# Design review: a nanobody against GrdX

The target was the GrdX protein from Bacillota.

Target sequence: MKNILITNNKYVYEKYKDEFEIVYDEKFTYLDVLEYVRNKVHNGHELLTHPLSGSVKPNETPIKSVIISEKKEVLDFNSLKIIEDSISTFKKFRTIKPTPDWPESILDDFMVIDLSLIQNAIDRII

Starting nanobody, numbered sequentially: QLQLQESGPGLVKPSETLSLTCTVSGGSIISDRSLWGWIRQPPGKGLEWIGHITYSGRTRYNPSLENRVTISVDTSKNQFSLKLSSVTAADTAVYYCARNAIWLAGGGLEAAGYRGQGTLVTVSS

Modelled complex:
């Protein structure tokens, strides 16, 4: 079975739709992606990529992709800690400054950066 | 390992065109779906984003420079380049090519960790 890719990034969807079980919704916010992932981790899925990028502040970019395991097992406490800490960190940053309403050209840049980051992460998994 | 190396003249006369090339090794501009860009640091000042070209050929430039900037790619040589026309002394800076460098109001970007060593370009008679 294919691992699960949760994303709001059309470029990630188009590139990886044949390699992963895709959960794609362009209307998802960054937080929507993280909360979807949290629900899956509570159901026994393991994080395979990190929910936050160290390179981009979580309140600056609206674009996020995360990969989780296809297998459901006993709750993975490491994945749970990481996703809960990630959501807490996201909310702290958003309290300081909400995500700007970026023009399309900047959203496109964030989509390219997210694609680059998830591609590097996928290469490390496989 | 990905490496970026700047090349070009270190001295440019006022009113002429500054031309730099970035050679990418340890990776491919076509298959590495990234932003390929240029940043600069004038003496005693912070980093300034110049612009980038995507893997698909789209460009975005700093509005303060956009009338003078062209960034292009040569896929056969695995290179991308910067042309900055009509230079003045204010364009004297260390120029870096970079992967995934983007400057946003209210925050920096750590993606510039894949950048070259930089090359000083002096605009002088």
């Amino acid at each position: 079975m294919k691992n699960i890719l949760i994303t709001n990034n059309k470029y990630v969807y188009e590139k990886y739709k044949d390699e992963f079980e895709i959960v794609y919704d362009e209307k998802f916010t960054y937080l929507d992606v993280l909360e979807y992932v949290r629900n899956k981790v509570h159901n026994g899925h393991e994080l395979l990529t990190h929910p936050l990028s160290g390179s981009v502040k979580p309140n600056e970019t609206p674009i996020k992709s995360v990969i989780i395991s296809e297998k459901k097992e006993v709750l993975d406490f490491n994945s749970l800690k990481i996703i809960e800490d990630s959501i807490s960190t996201f909310k702290k940053f958003r309290t300081i400054k909400p995500t700007p309403d970026w023009p399309e050209s900047i959203l496109d840049d964030f989509m390219v950066i997210d694609l680059s980051l998830i591609q590097n992460a996928i290469d490390r998994i496989i | 390992q990905l490496q970026l190396q700047e090349s070009g003249p270190g001295l440019v006369k006022p009113s002429e065109t500054l031309s730099l090339t970035c050679t990418v090794s340890g990776g491919s501009i076509i298959s590495d779906r990234s932003l390929w860009g240029w940043i600069r640091q004038p003496p005693g000042k912070g980093l300034e984003w110049i612009g980038h070209i995507t893997y698909s050929g789209r460009t975005r430039y700093n509005p303060s420079l956009e009338n003078r900037v062209t960034i292009s790619v040569d896929t056969s040589k695995n290179q991308f380049s910067l042309k900055l026309s009509s230079v003045t002394a204010a364009d004297t800076a260390v120029y870096y090519c970079a992967r995934n460098a983007i400057w946003l109001a209210g925050g920096g970007l750590e993606a510039a960790g894949y950048r070259g060593q930089g090359t000083l370009v002096t605009v002088s008679s």

All structures and outcomes here were computed, and none was measured in an assay.

## The aromatic contacts and the CDR1 edge

Carrying Y55F+L104Y, the binder was predicted to hold the target more strongly than the starting design did. In CDR2, F55 kept the tyrosine's contacts with target V112 and L115. In CDR3, L104 had rested against target W102 and F110, and the larger Y104 also reached E60 and I106, plausibly because a ring with a polar tip suited this partly aromatic, partly charged patch. Binder E110 also gained a hydrogen bond to the backbone of target V56. Neither substitution could be credited alone, and both entered the baseline.

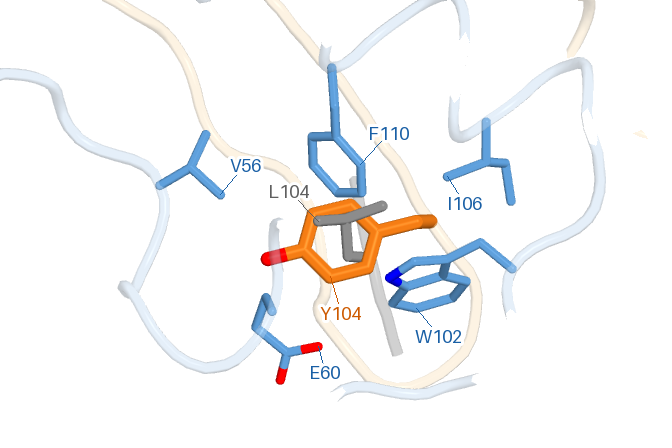
L104Y, with the old side chain in gray, the new one in orange, and target V56, E60, W102, I106 and F110 in blue. Dashes in these pictures mark polar contacts in a single prediction; the text follows the consensus of the predictions, so the two can differ.

Had R33W+N100Y gone ahead, the baseline would have remained by far the better predicted binder. Binder R33 had lain against target L115, close to K15, while binder N100 had touched target I113 and hydrogen-bonded to S116. The mutant could not be placed reliably, so crowding by the two rings was only a possible explanation.

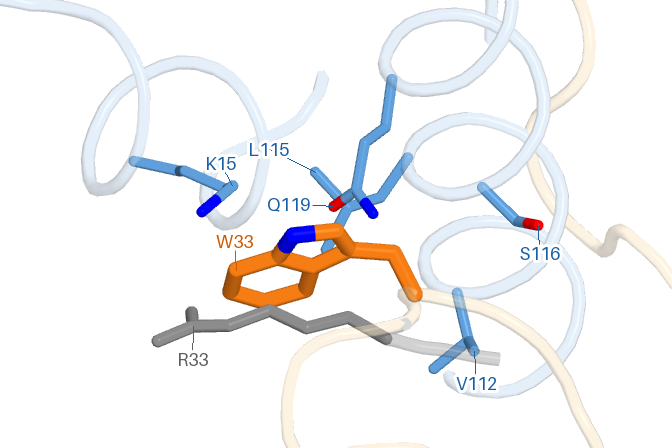
R33W laid onto the baseline pose, beside target K15, L115, S116 and Q119.

The prediction for I102V+Y104L was a large setback. Binder I102 had spanned target D109, F110 and I113, whereas valine reached only I113. Leucine at binder position 104 retained only target F110. The pose moved and the bond to target V56 disappeared, suggesting that the two smaller side chains left CDR3 poorly anchored.

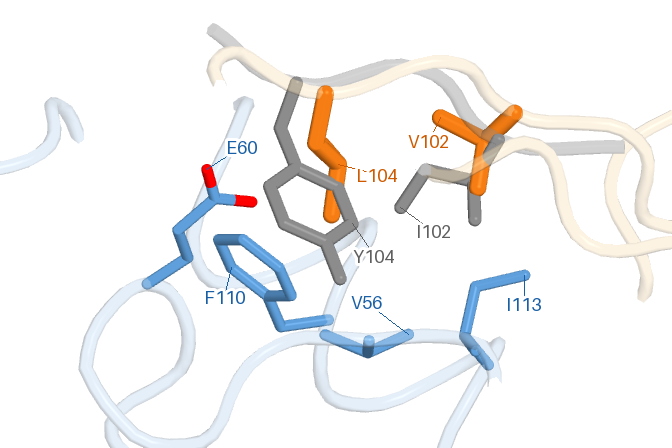
I102V+Y104L near target V56, E60, F110 and I113, with the old binder laid onto the new pose.

As a variant of the baseline, D32V+A112V was modelled as a stronger binder. Neither new side chain did much directly: binder V32 only grazed target Q119, and binder V112 lost the alanine's faint contact with target S55. However, the backbone of binder R33 gained hydrogen bonds to target S116 and Q119, so the benefit may have come from a better-seated CDR1. Both substitutions were carried forward.

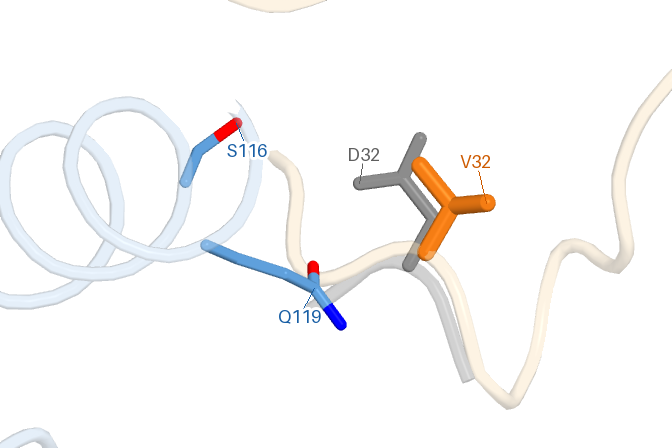
D32V beside target S116 and Q119.

S34G on the target was a probable wash in the prediction. Serine and glycine both only brushed target V112 and S116, which suggested that the hydroxyl contributed little in this baseline. The binder kept S34.

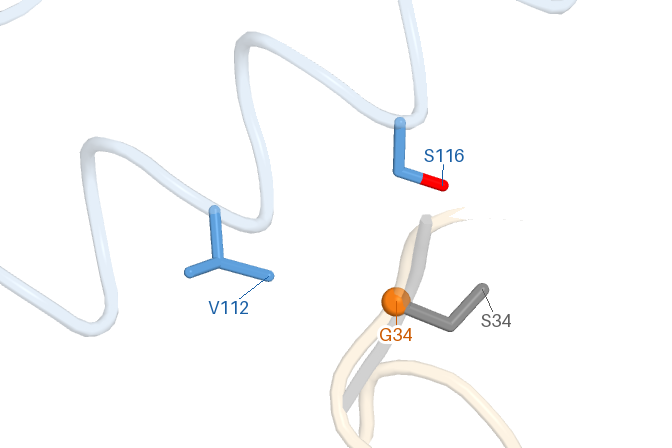
S34G beside target V112 and S116.

## CDR2 and the helix around target D109

With R60W+N100D, the binder formed a far weaker computed interaction than the baseline, and no dependable pose emerged. The substitutions removed the arginine that paired with target D109 and the asparagine that bonded to target S116. Losing a positive charge while adding a negative one probably suited this acidic stretch of helix poorly.

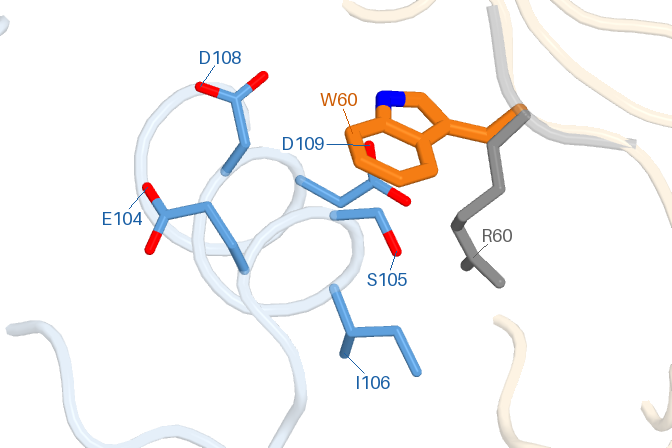
R60W laid onto the baseline pose, near target S105, D108 and D109.

Adopting V32D+R60Y would also have given a far poorer predicted binder. It reversed the earlier substitution near target Q119 and again removed the charge that bridged to target D109. The binder's placement became uncertain. The salt bridge was the common suspect in both R60 mutants, although neither isolated it.

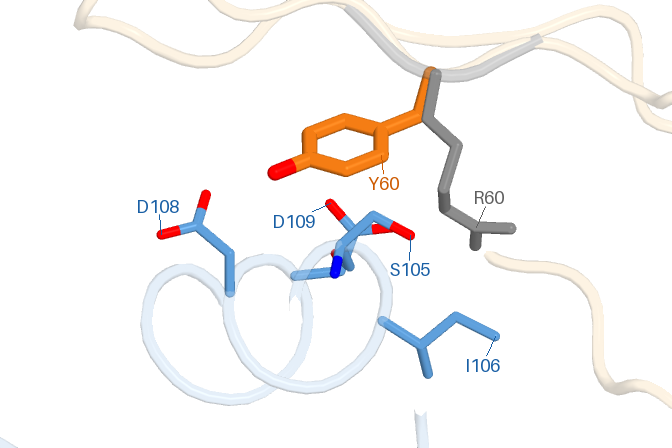
R60Y laid onto the baseline pose, near target S105, I106, D108 and D109.

T54W+Y104R amounted to a large predicted setback. Binder T54 had skimmed target D108, D109 and V112, and tryptophan now pressed against D109, V112 and I113. Binder R104, however, held none of the tyrosine's contacts. The binder shifted, losing its S31 bond to target Q119, its R99 bond to target S116 and its F55 contact with target L115. The added packing apparently could not repay those losses.

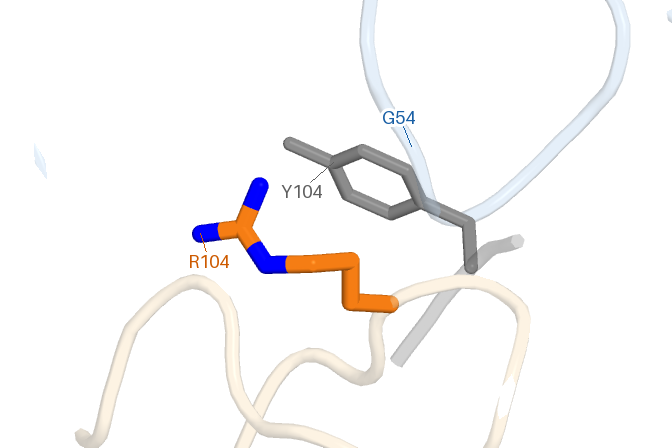
Y104R near target G54, with the old binder laid onto the new pose.

Relative to the baseline, F55M was expected to bind far more weakly. The phenyl ring had covered target V112 and L115, but methionine found no stable partner. In the altered pose, binder R33 met target Y11 and V112, and binder R58 bonded to the backbone of target S105, while the CDR1 backbone lost its bonds to target Q119. Since tyrosine and phenylalanine had both packed here, a rigid ring seemed to matter beyond hydrophobicity alone.

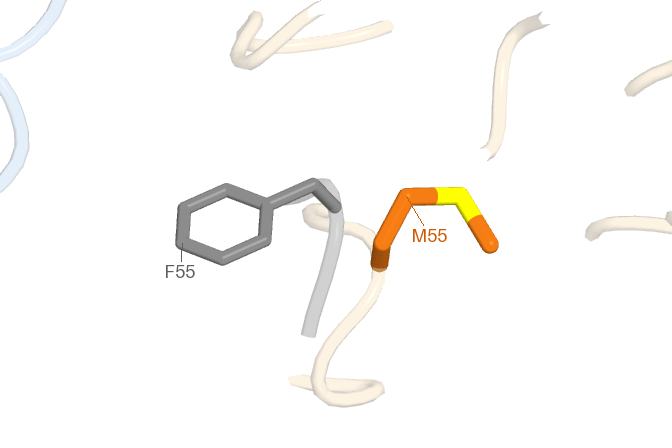
F55M with the old binder laid onto the new pose and no target residue near enough to draw.

R58P was computed to be a probable impairment. Arginine had lain along target D108 and formed a salt bridge with it, whereas the short, uncharged proline made no lasting contact. A gained contact between binder I102 and target I113 did not appear to compensate.

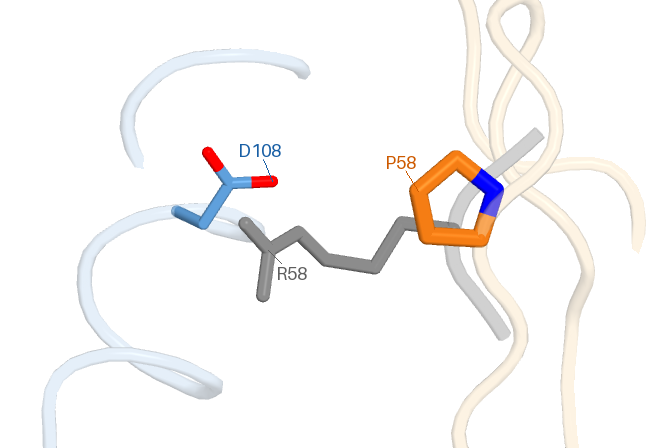
R58P beside target D108.

## The helix face around target V112 and I113

Carrying L35Y+E110M, the binder had a far weaker predicted interaction than the baseline. Binder L35 had nestled against target D109, V112 and I113, while binder E110 had only grazed target S55 and K57. An oversized tyrosine at the central position seemed the likelier cause, but the mutant gave no trustworthy pose to confirm it.

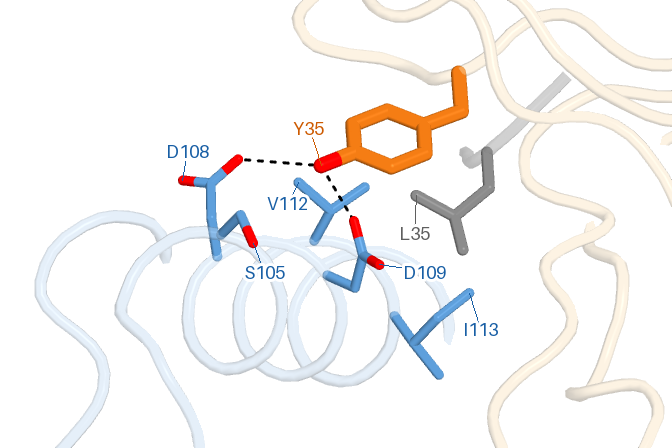
L35Y among target S105, D108, D109, V112 and I113.

Had S34Y been adopted, predicted binding would have fallen far below the baseline. Serine had sat just within reach of target V112 and S116, and with tyrosine the complex could not be modelled reliably. Because glycine had been tolerated, the position probably lacked room for a ring.

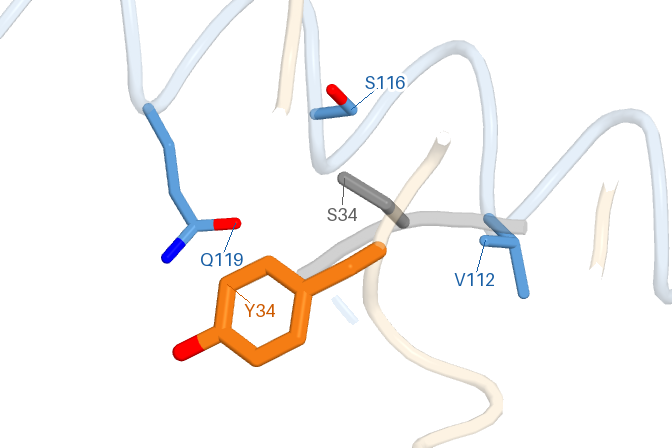
S34Y beside target V112, S116 and Q119.

The computed verdict on V32S+I102V was a large setback. Binder S32 lost the light touch on target Q119, and the neighbouring R33 backbone lost its bonds to target S116 and Q119. Binder V102 touched target I113 in place of D109 and F110. This fitted the idea that V32 helped seat CDR1, though the shorter CDR3 side chain could also have been responsible for the decline.

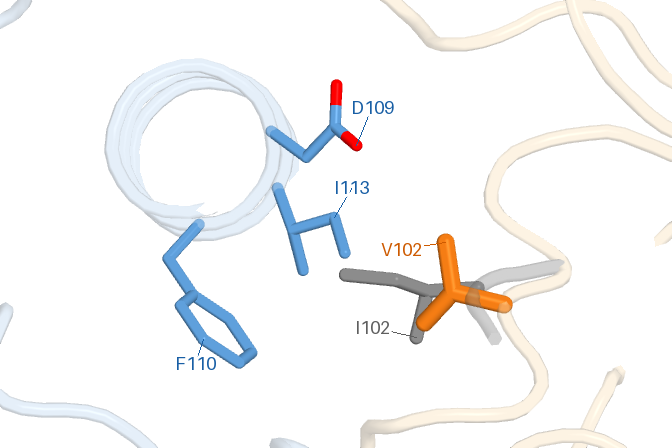
I102V beside target D109, F110 and I113.

## The patch at target W102 and the charge at D108

As a variant of the baseline, L35N+Y104I was a far weaker binder in the prediction, with no credible pose. It made binder position 35 polar where leucine had met target V112 and I113, and removed the ring that had met target W102 and F110. Either loss of nonpolar packing could have contributed.

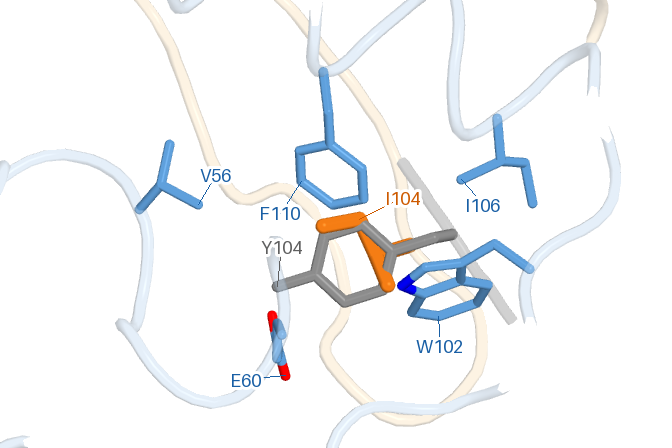
Y104I among target V56, E60, W102, I106 and F110.

Y104R alone was predicted to impair binding. Tyrosine had covered target E60, W102, I106 and F110, whereas arginine only brushed E60, so an opposite charge seemed a poor exchange for the ring. The decline was milder than with T54W+Y104R, hinting that W54 had added harm of its own.

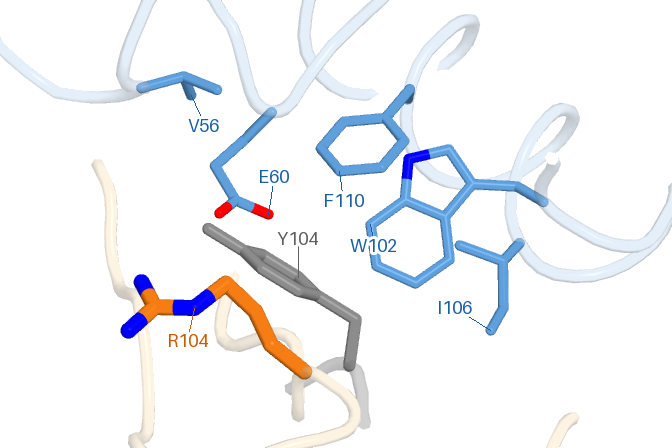
Y104R among target V56, E60, W102, I106 and F110.

With R58Y, the modelled interaction was far weaker than the baseline's, and the binder had no reliable placement. Like proline, tyrosine could not form the salt bridge to target D108. That shared loss did not explain why tyrosine fared worse, though its bulk may have played a part.

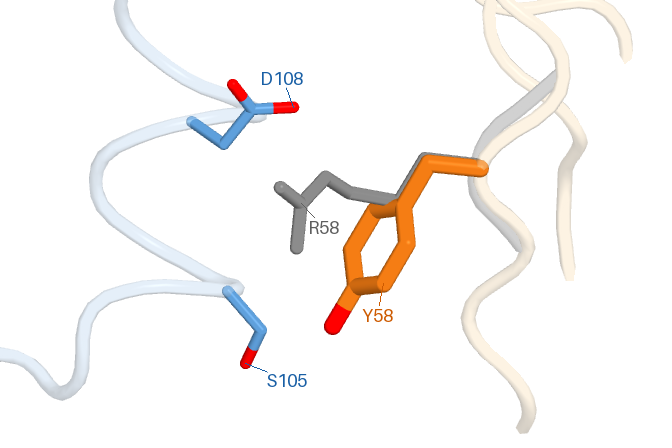
R58Y laid onto the baseline pose, near target S105 and D108.

## CDR1 beside target K15 and Q119

With R33I in place, the mutant was predicted to outperform the baseline. Arginine had held a positive charge close to target K15. Isoleucine removed that likely repulsion, kept the packing against target L115 and Q119, and added packing against S116, while the backbone hydrogen bonds survived. This mutant became the baseline.

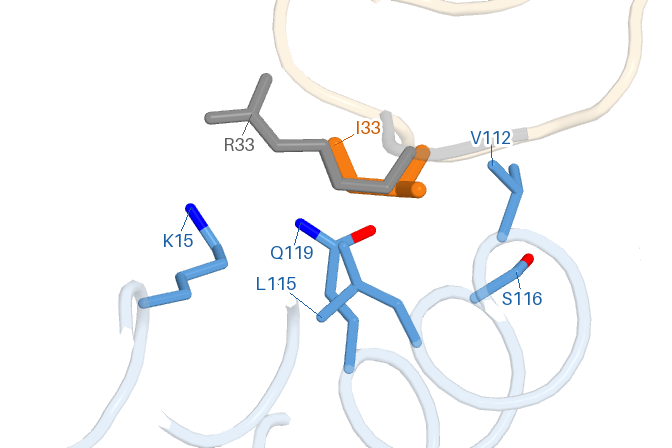
R33I among target K15, V112, L115, S116 and Q119.

I33Q+V112L came out as a predicted setback. Binder Q33 kept the backbone bonds and the contacts with target L115 and Q119, but no longer packed against S116. Binder L112 touched target S55, as valine did in this baseline. The contacts pointed to a preference for a compact, nonpolar residue at position 33, although a cost from V112L could not be excluded.

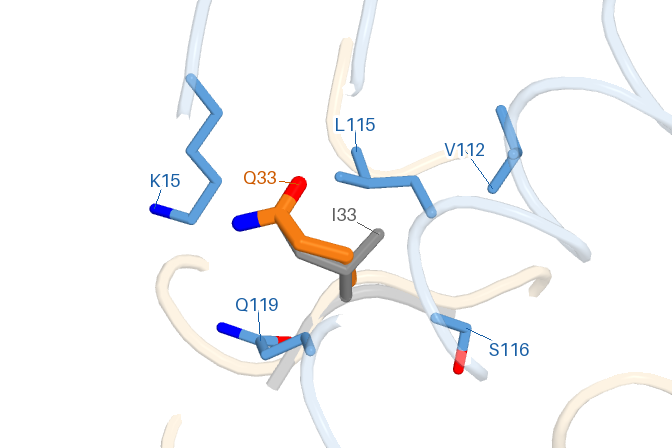
I33Q among target K15, V112, L115, S116 and Q119.

## The whole interface

The best design carried D32V+R33I+Y55F+L104Y+A112V. Its interface was modelled with confidence, and it was predicted to bind far better than the start.

Final sequence: QLQLQESGPGLVKPSETLSLTCTVSGGSIISVISLWGWIRQPPGKGLEWIGHITFSGRTRYNPSLENRVTISVDTSKNQFSLKLSSVTAADTAVYYCARNAIWYAGGGLEAVGYRGQGTLVTVSS

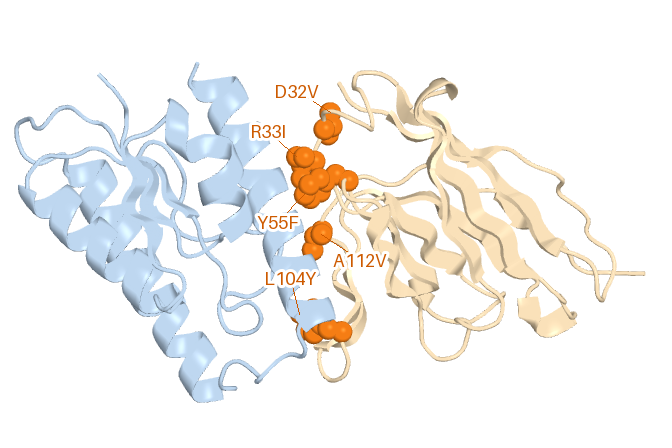
The final complex, with the target in pale blue, the binder in pale orange and the side chains that differ from the start as orange spheres.

The predictions favored a binder that matched the changing chemistry along the target helix from S105 to Q119. At the acidic end, binder R58 and R60 formed salt bridges with target D108 and D109, supported by a hydrogen bond from binder H52. Along the nonpolar middle, the favored binder residues were leucine at 35, an aromatic ring at 55 and isoleucine at 102, with tyrosine at 104 covering the patch around target W102 and F110. Near target S116 and Q119, the interface rested on hydrogen bonds from binder R99, N100 and the CDR1 backbone, and did best with V32 and an uncharged, branched I33.

The predictions argued against removing the binder's arginine at 58, replacing its rings at 55 or 104 with flexible chains, enlarging position 34, or leaving a positive charge beside target K15. With less certainty, because those substitutions came only in pairs, they also discouraged replacing binder L35, R60 or N100, shortening I102, or adding bulk at T54.